The site on this target, an addiction module antidote protein from Alphaproteobacteria, poses a mixed chemical problem. Greasy helical side chains sit beside exposed backbone and loops bearing both positive and negative charges. A binder has to cover nonpolar surface without stranding polar groups that water would otherwise satisfy. All structures and binding effects described here are predictions; none is measured.

Target sequence: MGHPHRHQGRPKTCEVIDFDEAMLNACPPEVQADLMMEARLLAGVFAPHGDATALERIAIQLSAGERDGEMDRAHARRVAAALKRLARDR

Starting nanobody: QVQLVESGGGLVQPGGSLRLSCAASGFTLSDKNSSWVRQAPGEGFEWVSSIETDGNTYDGDSAKGRFTTSRDDAKNTLYLQMSNLQPEDTGVYYCATHDPDSPRPKDLSWGQGTQVTVSS

A model of the two together, with the target as the first chain:
Amino acid sequence: MGHPHRHQGRPKTCEVIDFDEAMLNACPPEVQADLMMEARLLAGVFAPHGDATALERIAIQLSAGERDGEMDRAHARRVAAALKRLARDR
Amino acid sequence: QVQLVESGGGLVQPGGSLRLSCAASGFTLSDKNSSWVRQAPGEGFEWVSSIETDGNTYDGDSAKGRFTTSRDDAKNTLYLQMSNLQPEDTGVYYCATHDPDSPRPKDLSWGQGTQVTVSS
């Protein structure tokens, strides 16, 4: 068992953890619902026709710290993870 | 100076209709993608509908079959025609715009909102 940022060089697909999904699933259900609501807002505003590539681009911009503050950054990462979940369903 | 001003909200009975307006100044509305967004008391923001520069509209689940989004380019104004309103439609309605080539949340322009209350 390795650290979250470290793999032992074996086949990557078997050991890759989707940290975004794990982070979302660790949230209480009501927080997950709020995050998904916020993600659907951004998806509707910026990609109303459901373009998965556009959703992933928005998620990257949020994760890159387009907003100030560490608390804003943690929230932004959770919203970005919710956007990636939406994009997968497209 | 870029400005968006929503109006047309008010108190209406269930089953009623309202027409919301969003007047834009300082820029040409038809050059932007525009959206209606609402916030019910104690809730997060919900996407209602969008209209893109080409005039195509897209509706969220709450709007389908009941709300119509339009834009009057001569008046530089976005509209939301709401019908068959129900108490769960109560909230503050905002218009928001962004450059079609710049899909970043920080680049959204927002109005101040207009209150819609659906109650007996």

Numbering runs sequentially along each chain and follows no antibody scheme. At the outset, the binder's framework residues Val37, Phe45 and Trp47 lie against the target's Leu41. Its CDR2 loop meets the target's Gly44, Pro48 and His49, while CDR3 reaches Leu42, Val45, Phe46, Leu62 and Glu66. Each variant is made from the incumbent, the best design up to that point.

## Variant 1: positions 58 and 98

Histidine goes in place of Tyr58 in CDR2, and serine in place of His98 in CDR3. The tyrosine rests on the target's Pro48 and His49; His98 touches Phe46 and hydrogen-bonds to the Val45 backbone. The result: predicted binding deteriorates, and the starting design stays.

Both new residues keep those contacts, and His58 adds a hydrogen bond to the Pro48 backbone. However, the framework loses contacts with the target's Leu41, Val45 and Pro48. Smaller side chains may seat the binder less well, though neither substitution can be blamed individually.

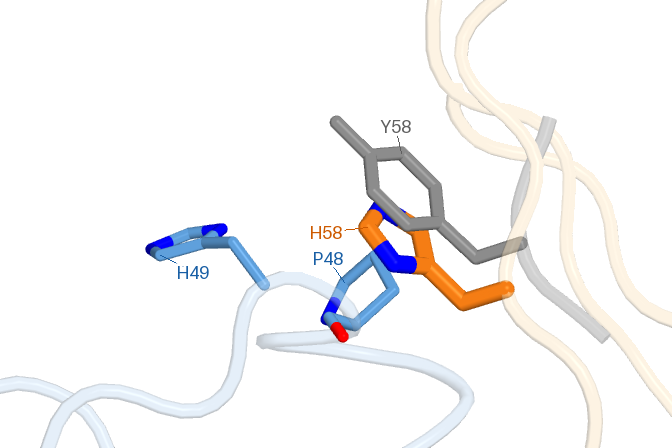
Histidine in place of Tyr58 beside Pro48 and His49, with the old side chain gray, the new one orange and target residues blue. Each close-up shows one of several predicted models, with close polar atoms joined by dashes; a bond that most other predictions lack is treated as absent in the text.

## Variant 2: positions 50 and 102

Valine goes in place of Ser50 in CDR2, and isoleucine in place of Ser102 in CDR3. Ser50 hydrogen-bonds to the target's Gly44 backbone and touches Pro48, while Ser102 only grazes Phe46. Following these substitutions, the binder is expected to bind less tightly, so both are dropped.

Val50 still meets Pro48 but has no hydroxyl for Gly44, and Ile102 finds no lasting partner. The binder's His98 also loses its bond to Val45. Lost backbone hydrogen bonding is a plausible cost.

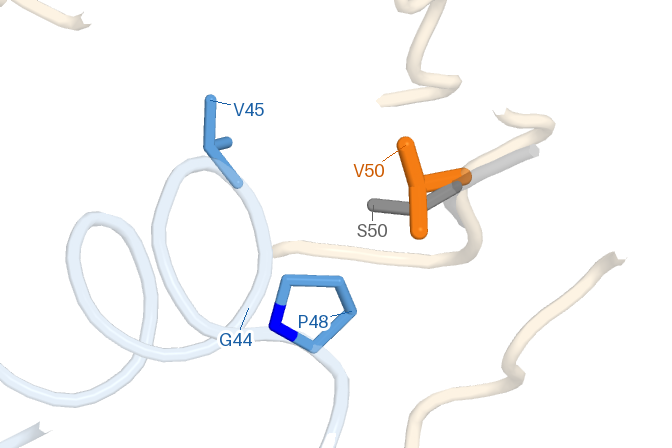
Valine in place of Ser50, near the target's Gly44, Val45 and Pro48.

## Variant 3: position 106

Tyrosine goes in place of Lys106, a CDR3 residue that forms a salt bridge with the target's Glu66. With tyrosine there, the binder appears to match the incumbent in predicted binding, and the lysine stays.

Tyr106 leans on the target's Leu62 instead, while the binder's Glu52 and His98 lose hydrogen bonds. Nonpolar contact may offset the polar losses, and the salt bridge seems dispensable.

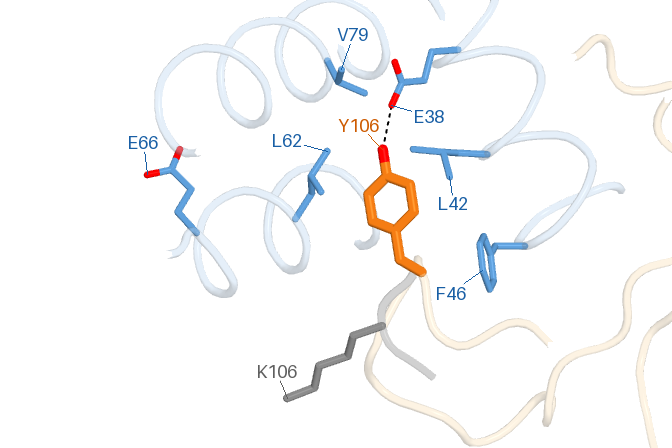
Tyrosine in place of Lys106, with target residues including Leu62 and Glu66.

## Variant 4: positions 105 and 108

Isoleucine goes in place of both Pro105 and Leu108 in CDR3. The proline touches the target's Leu42, Phe46 and Leu62, and the leucine touches Val45 and Phe46. This binder is a stronger predicted hit and becomes the incumbent.

Ile105 keeps Leu42 and Phe46 and forms a backbone-to-backbone hydrogen bond with the target's Arg67. The binder's Pro103 backbone now bonds to Arg67 too, and Ile108 retains Phe46. Some contacts lapse, including the bond from the binder's Glu52 to His49. Replacing proline frees an amide NH and relaxes the backbone, which may let CDR3 engage the Arg67 loop, but this variant cannot apportion the credit.

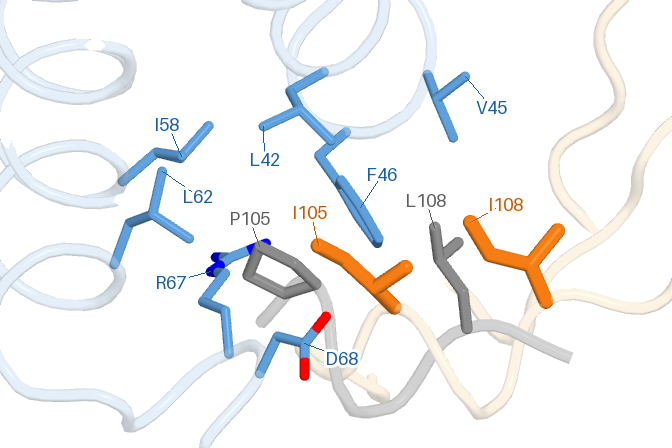
Isoleucine in place of Pro105 and Leu108, with target residues including Leu42, Val45, Phe46 and Arg67.

## Variant 5: position 58

Arginine goes in place of Tyr58, whose ring covers the target's Pro48 and His49. Under this substitution, predicted affinity goes down sharply, and tyrosine is kept.

Arg58 touches Pro48 and hydrogen-bonds to its backbone, but leaves His49 and brings a positive charge near the target's Arg90. Repulsion probably compounds the loss of the ring.

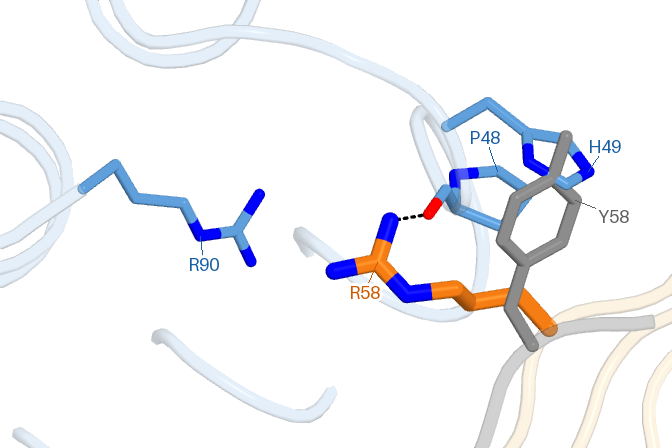
Arginine in place of Tyr58, near the target's Pro48, His49 and Arg90.

## Variant 6: positions 103 and 105

Lysine goes in place of Pro103, and aspartate in place of Ile105. Both old residues bond through their backbones to the target's Arg67, and Ile105 also contacts Leu42 and Phe46. Introduce this pair and what you get is a predicted decline in binding, so the incumbent stands.

Lys103 preserves its backbone bond, but Asp105 merely brushes Leu42, Phe46 and Arg67. A carboxylate is costly to strip of water and likely suits this greasy patch poorly, although the lysine may contribute.

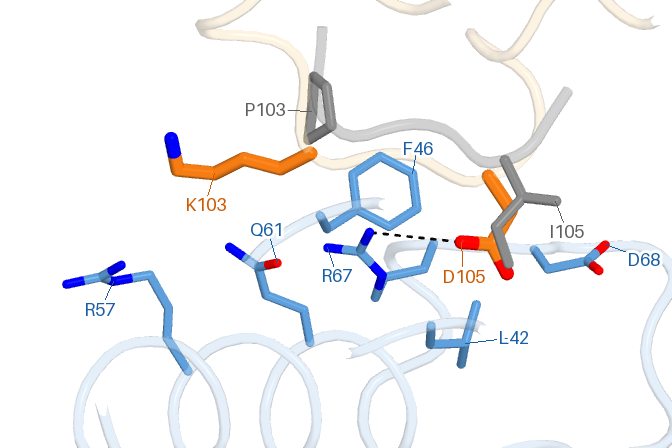
Aspartate in place of Ile105 and lysine in place of Pro103, with target residues including Leu42, Phe46 and Arg67.

## Variant 7: position 98

Arginine goes in place of His98, which in the incumbent touches the target's Val45 and Phe46 without a hydrogen bond. The result: predicted binding improves, and Arg98 is carried forward.

The arginine lies against Phe46 and hydrogen-bonds to the backbones of both Val45 and Phe46. These residues sit at the end of a helix, where carbonyl oxygens often lack partners. A long side chain tipped with hydrogen-bond donors seems well placed to satisfy them.

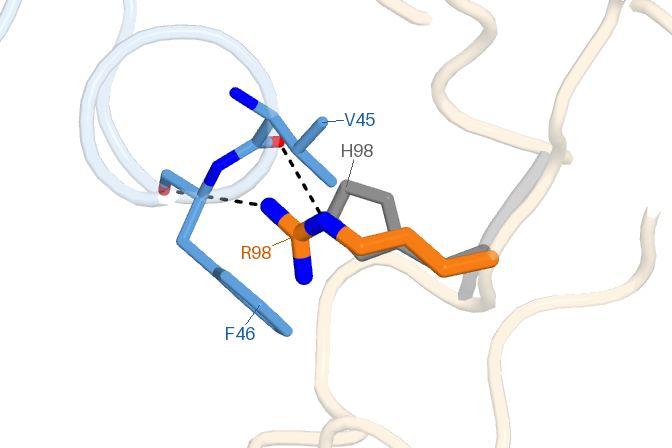
Arginine in place of His98, beside the target's Val45 and Phe46.

## Variant 8: positions 58 and 98

Isoleucine goes in place of Tyr58, and tyrosine in place of Arg98. Tyr58 covers the target's Pro48 and His49, while Arg98 bonds to the Val45 and Phe46 backbones. Following these substitutions, the binder is predicted to bind far less tightly, and neither is adopted.

Ile58 still reaches Pro48 and His49. Tyr98 touches Val45 and Phe46 but bonds only to Val45, and the binder's Pro103 loses its bond to Arg67. Weaker backbone anchoring and the missing ring at 58 could both matter.

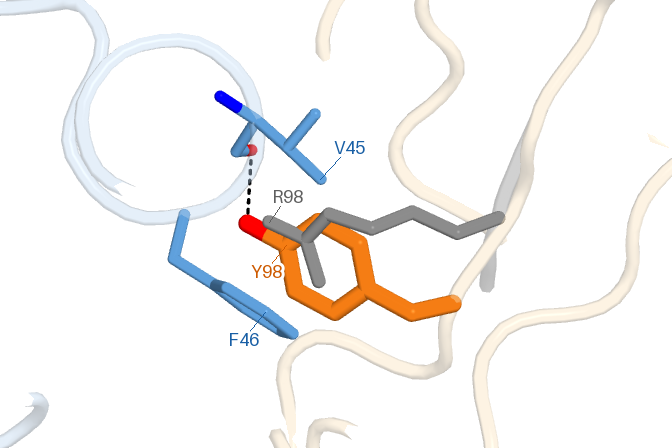
Tyrosine in place of Arg98, beside the target's Val45 and Phe46.

## Variant 9: position 103

Isoleucine goes in place of Pro103, whose backbone hydrogen-bonds to the target's Arg67. With isoleucine there, the binder appears in the model to outbind the incumbent, and succeeds it.

Ile103 keeps the bond and also nestles against Arg67. Arginine has a hydrocarbon stem beneath its charged tip, so a nonpolar neighbour can plausibly gain by covering it.

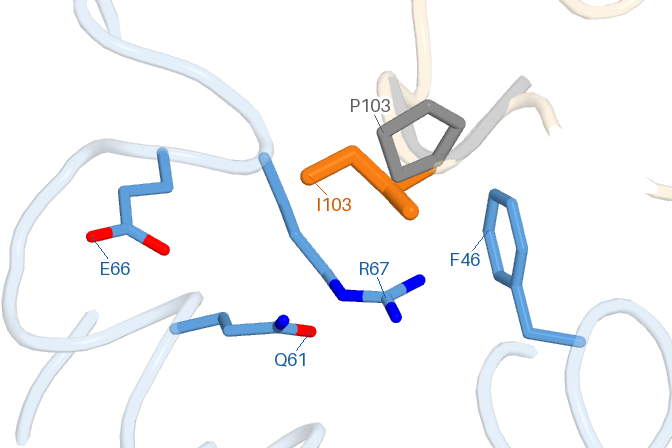
Isoleucine in place of Pro103, near the target's Phe46, Gln61, Glu66 and Arg67.

## Variant 10: position 58

Proline goes in place of Tyr58, the CDR2 contact with the target's Pro48 and His49. This binder is a weaker predicted hit, and the incumbent remains.

Pro58 touches the same residues, and the binder's Asn56 gains contact with His49, so the contacts alone do not explain the drop. Tyrosine's broad ring may cover this surface more fully than any replacement tried.

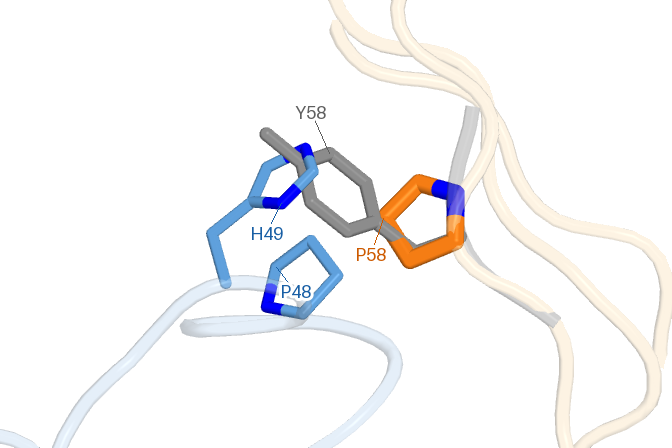
Proline in place of Tyr58, beside the target's Pro48 and His49.

## Variant 11: position 98

Histidine returns in place of Arg98, which touches the target's Phe46 and bonds to the Val45 and Phe46 backbones. Under this substitution, computed affinity goes down, and arginine stays.

His98 contacts both residues but hydrogen-bonds to neither. This mirrors variant 7 and supports the inference that arginine's advantage lies in those bonds.

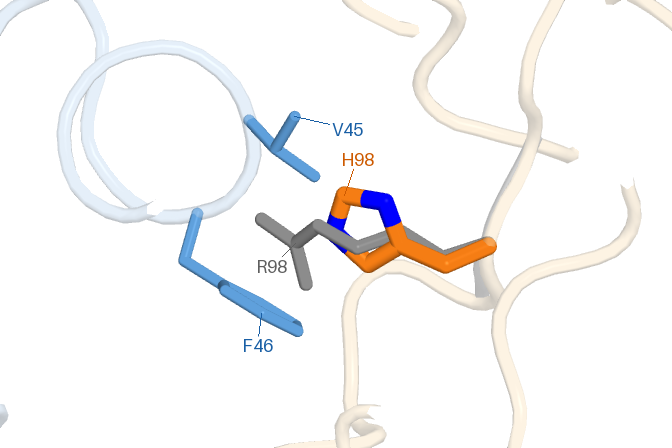
Histidine in place of Arg98, beside the target's Val45 and Phe46.

## Variant 12: positions 103 and 105

Tyrosine goes in place of both Ile103 and Ile105. Each isoleucine bonds through its backbone to the target's Arg67; Ile103 also lies against that residue, and Ile105 against Leu42 and Phe46. Introduce these rings and what you get is a steep predicted decline in binding, leaving the incumbent unchanged.

Tyr103 touches Phe46, Tyr105 retains only Leu42, and neither bonds to Arg67. Together they may be too bulky for CDR3 to keep its fit.

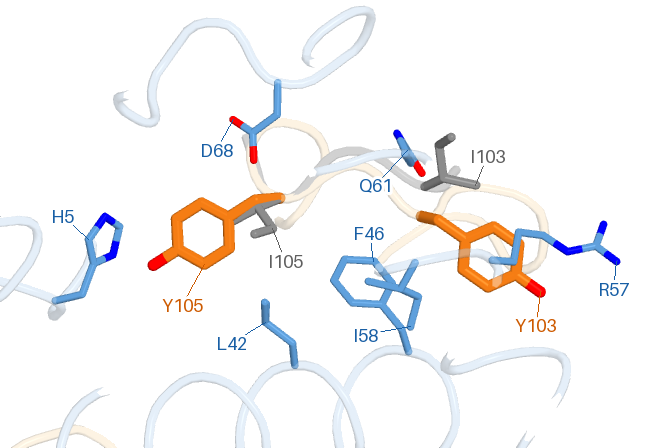
Tyrosine in place of Ile105 and Ile103, with the old binder overlaid on the new pose and target residues including Leu42 and Phe46.

## Variant 13: position 105

Proline returns in place of Ile105, which contacts the target's Leu42 and Phe46 and pairs with the Arg67 backbone. The result: predicted binding deteriorates greatly, and isoleucine is retained.

Pro105 touches Leu42 and Leu62 but loses Phe46 and Arg67. The binder's Ile103 also lets go of Arg67 and meets Gln61 instead. Proline's constrained backbone and missing NH probably undo the pairing between the loops. This lone change suggests that position 105 drove much of the predicted gain in variant 4.

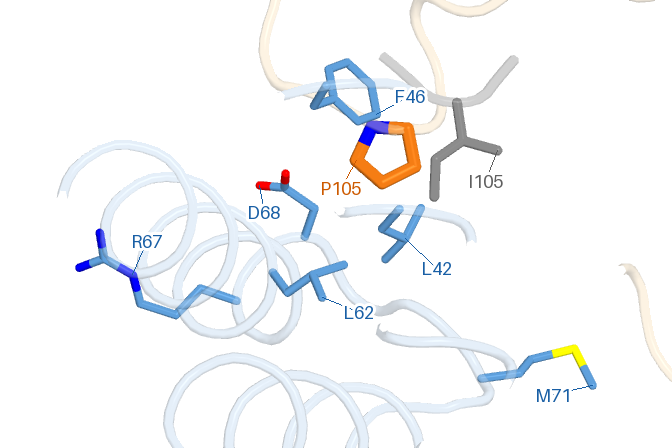
Proline in place of Ile105, with target residues including Leu42, Phe46, Leu62 and Arg67.

## Variant 14: position 103

Alanine goes in place of Ile103, which lies against the target's Arg67 and bonds to it through the backbone. Following this substitution, the binder is expected to bind less tightly, so Ile103 stays.

Ala103 keeps the hydrogen bond but loses the close contact. A methyl group is presumably too short to cover Arg67.

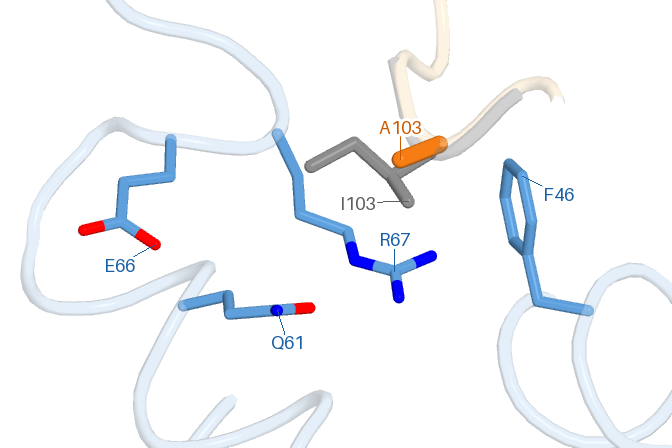
Alanine in place of Ile103, near the target's Phe46, Gln61, Glu66 and Arg67.

## Variant 15: positions 103 and 104

Arginine goes in place of Ile103, and threonine in place of Arg104. Ile103 holds the target's Arg67, whereas Arg104 only skims Phe46, Glu66 and Arg67. With these in place, the binder appears in the model to underperform the incumbent badly, and is set aside.

Arg103 keeps the backbone bond and forms a salt bridge with Glu66, but puts a positive charge beside Arg67. Thr104 touches Arg67. Repulsion and the lost isoleucine contact may outweigh the bridge, though the threonine's share is unknown.

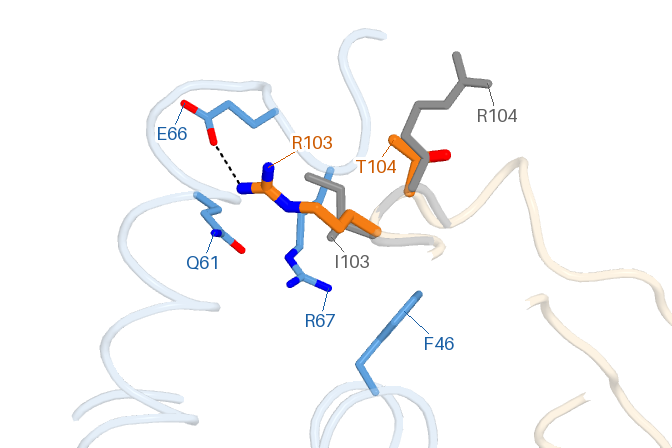
Arginine in place of Ile103 and threonine in place of Arg104, near the target's Phe46, Gln61, Glu66 and Arg67.

## Variant 16: position 103

Leucine goes in place of Ile103, trading the residue that covers and bonds to the target's Arg67 for its isomer. This binder is a weaker predicted hit, and isoleucine stays.

Leu103 makes the same contacts, so they offer no explanation. Isoleucine branches closer to the backbone, which may give a better fit or favor an extended loop conformation.

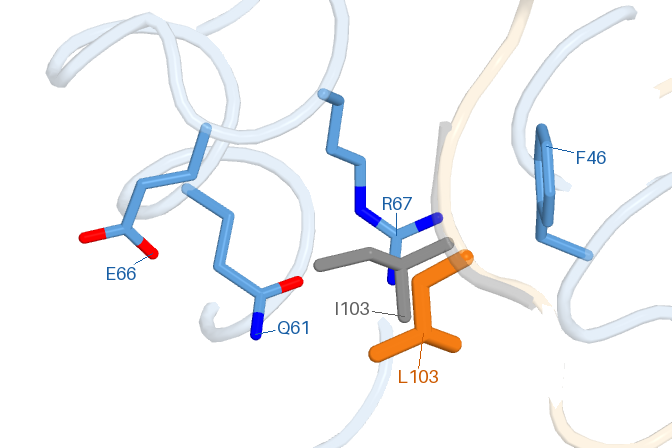
Leucine in place of Ile103, near the target's Phe46, Gln61, Glu66 and Arg67.

## What the target wants

The best design overall is variant 9, carrying Arg98, Ile103, Ile105 and Ile108, all in CDR3. It is predicted to bind far better than the starting nanobody, and its interface is modelled with confidence.

Final sequence: QVQLVESGGGLVQPGGSLRLSCAASGFTLSDKNSSWVRQAPGEGFEWVSSIETDGNTYDGDSAKGRFTTSRDDAKNTLYLQMSNLQPEDTGVYYCATRDPDSIRIKDISWGQGTQVTVSS

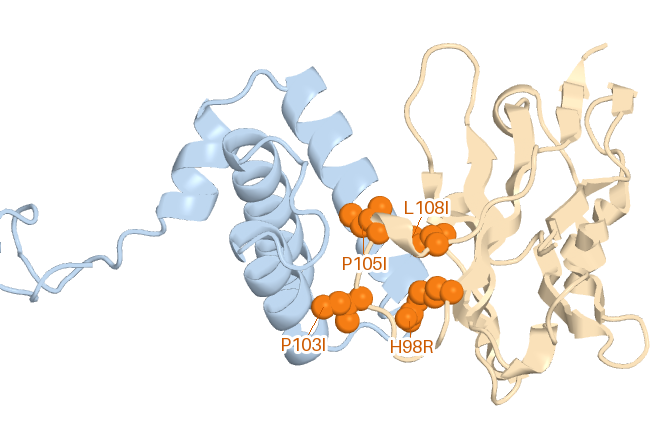
The final complex, with the target pale blue, the binder pale orange and side chains that differ from the start as orange spheres.

The predictions favor a binder that covers nonpolar surface while hydrogen-bonding to the target's backbone. In CDR3, they favor arginine at 98 for the Val45 and Phe46 backbones, isoleucine at 103 against Arg67, and isoleucine at 105 to cover Leu42 and Phe46 while pairing with the Arg67 backbone. Ile108 also meets Phe46, but its own contribution is untested.

In CDR2, they favor tyrosine at 58 over Pro48 and His49 and, less certainly, serine at 50 for the Gly44 backbone. The framework's Val37 and Trp47, never varied, cover the target's Leu41, and Trp47 also bonds to Gly44.

The predictions argue against proline at 105, alanine or leucine at 103, and positive charge near the target's Arg90. Paired substitutions also caution against aspartate at 105, tyrosines at 103 and 105, and positive charge beside Arg67. A salt bridge to the target's Glu66 shows no clear predicted benefit.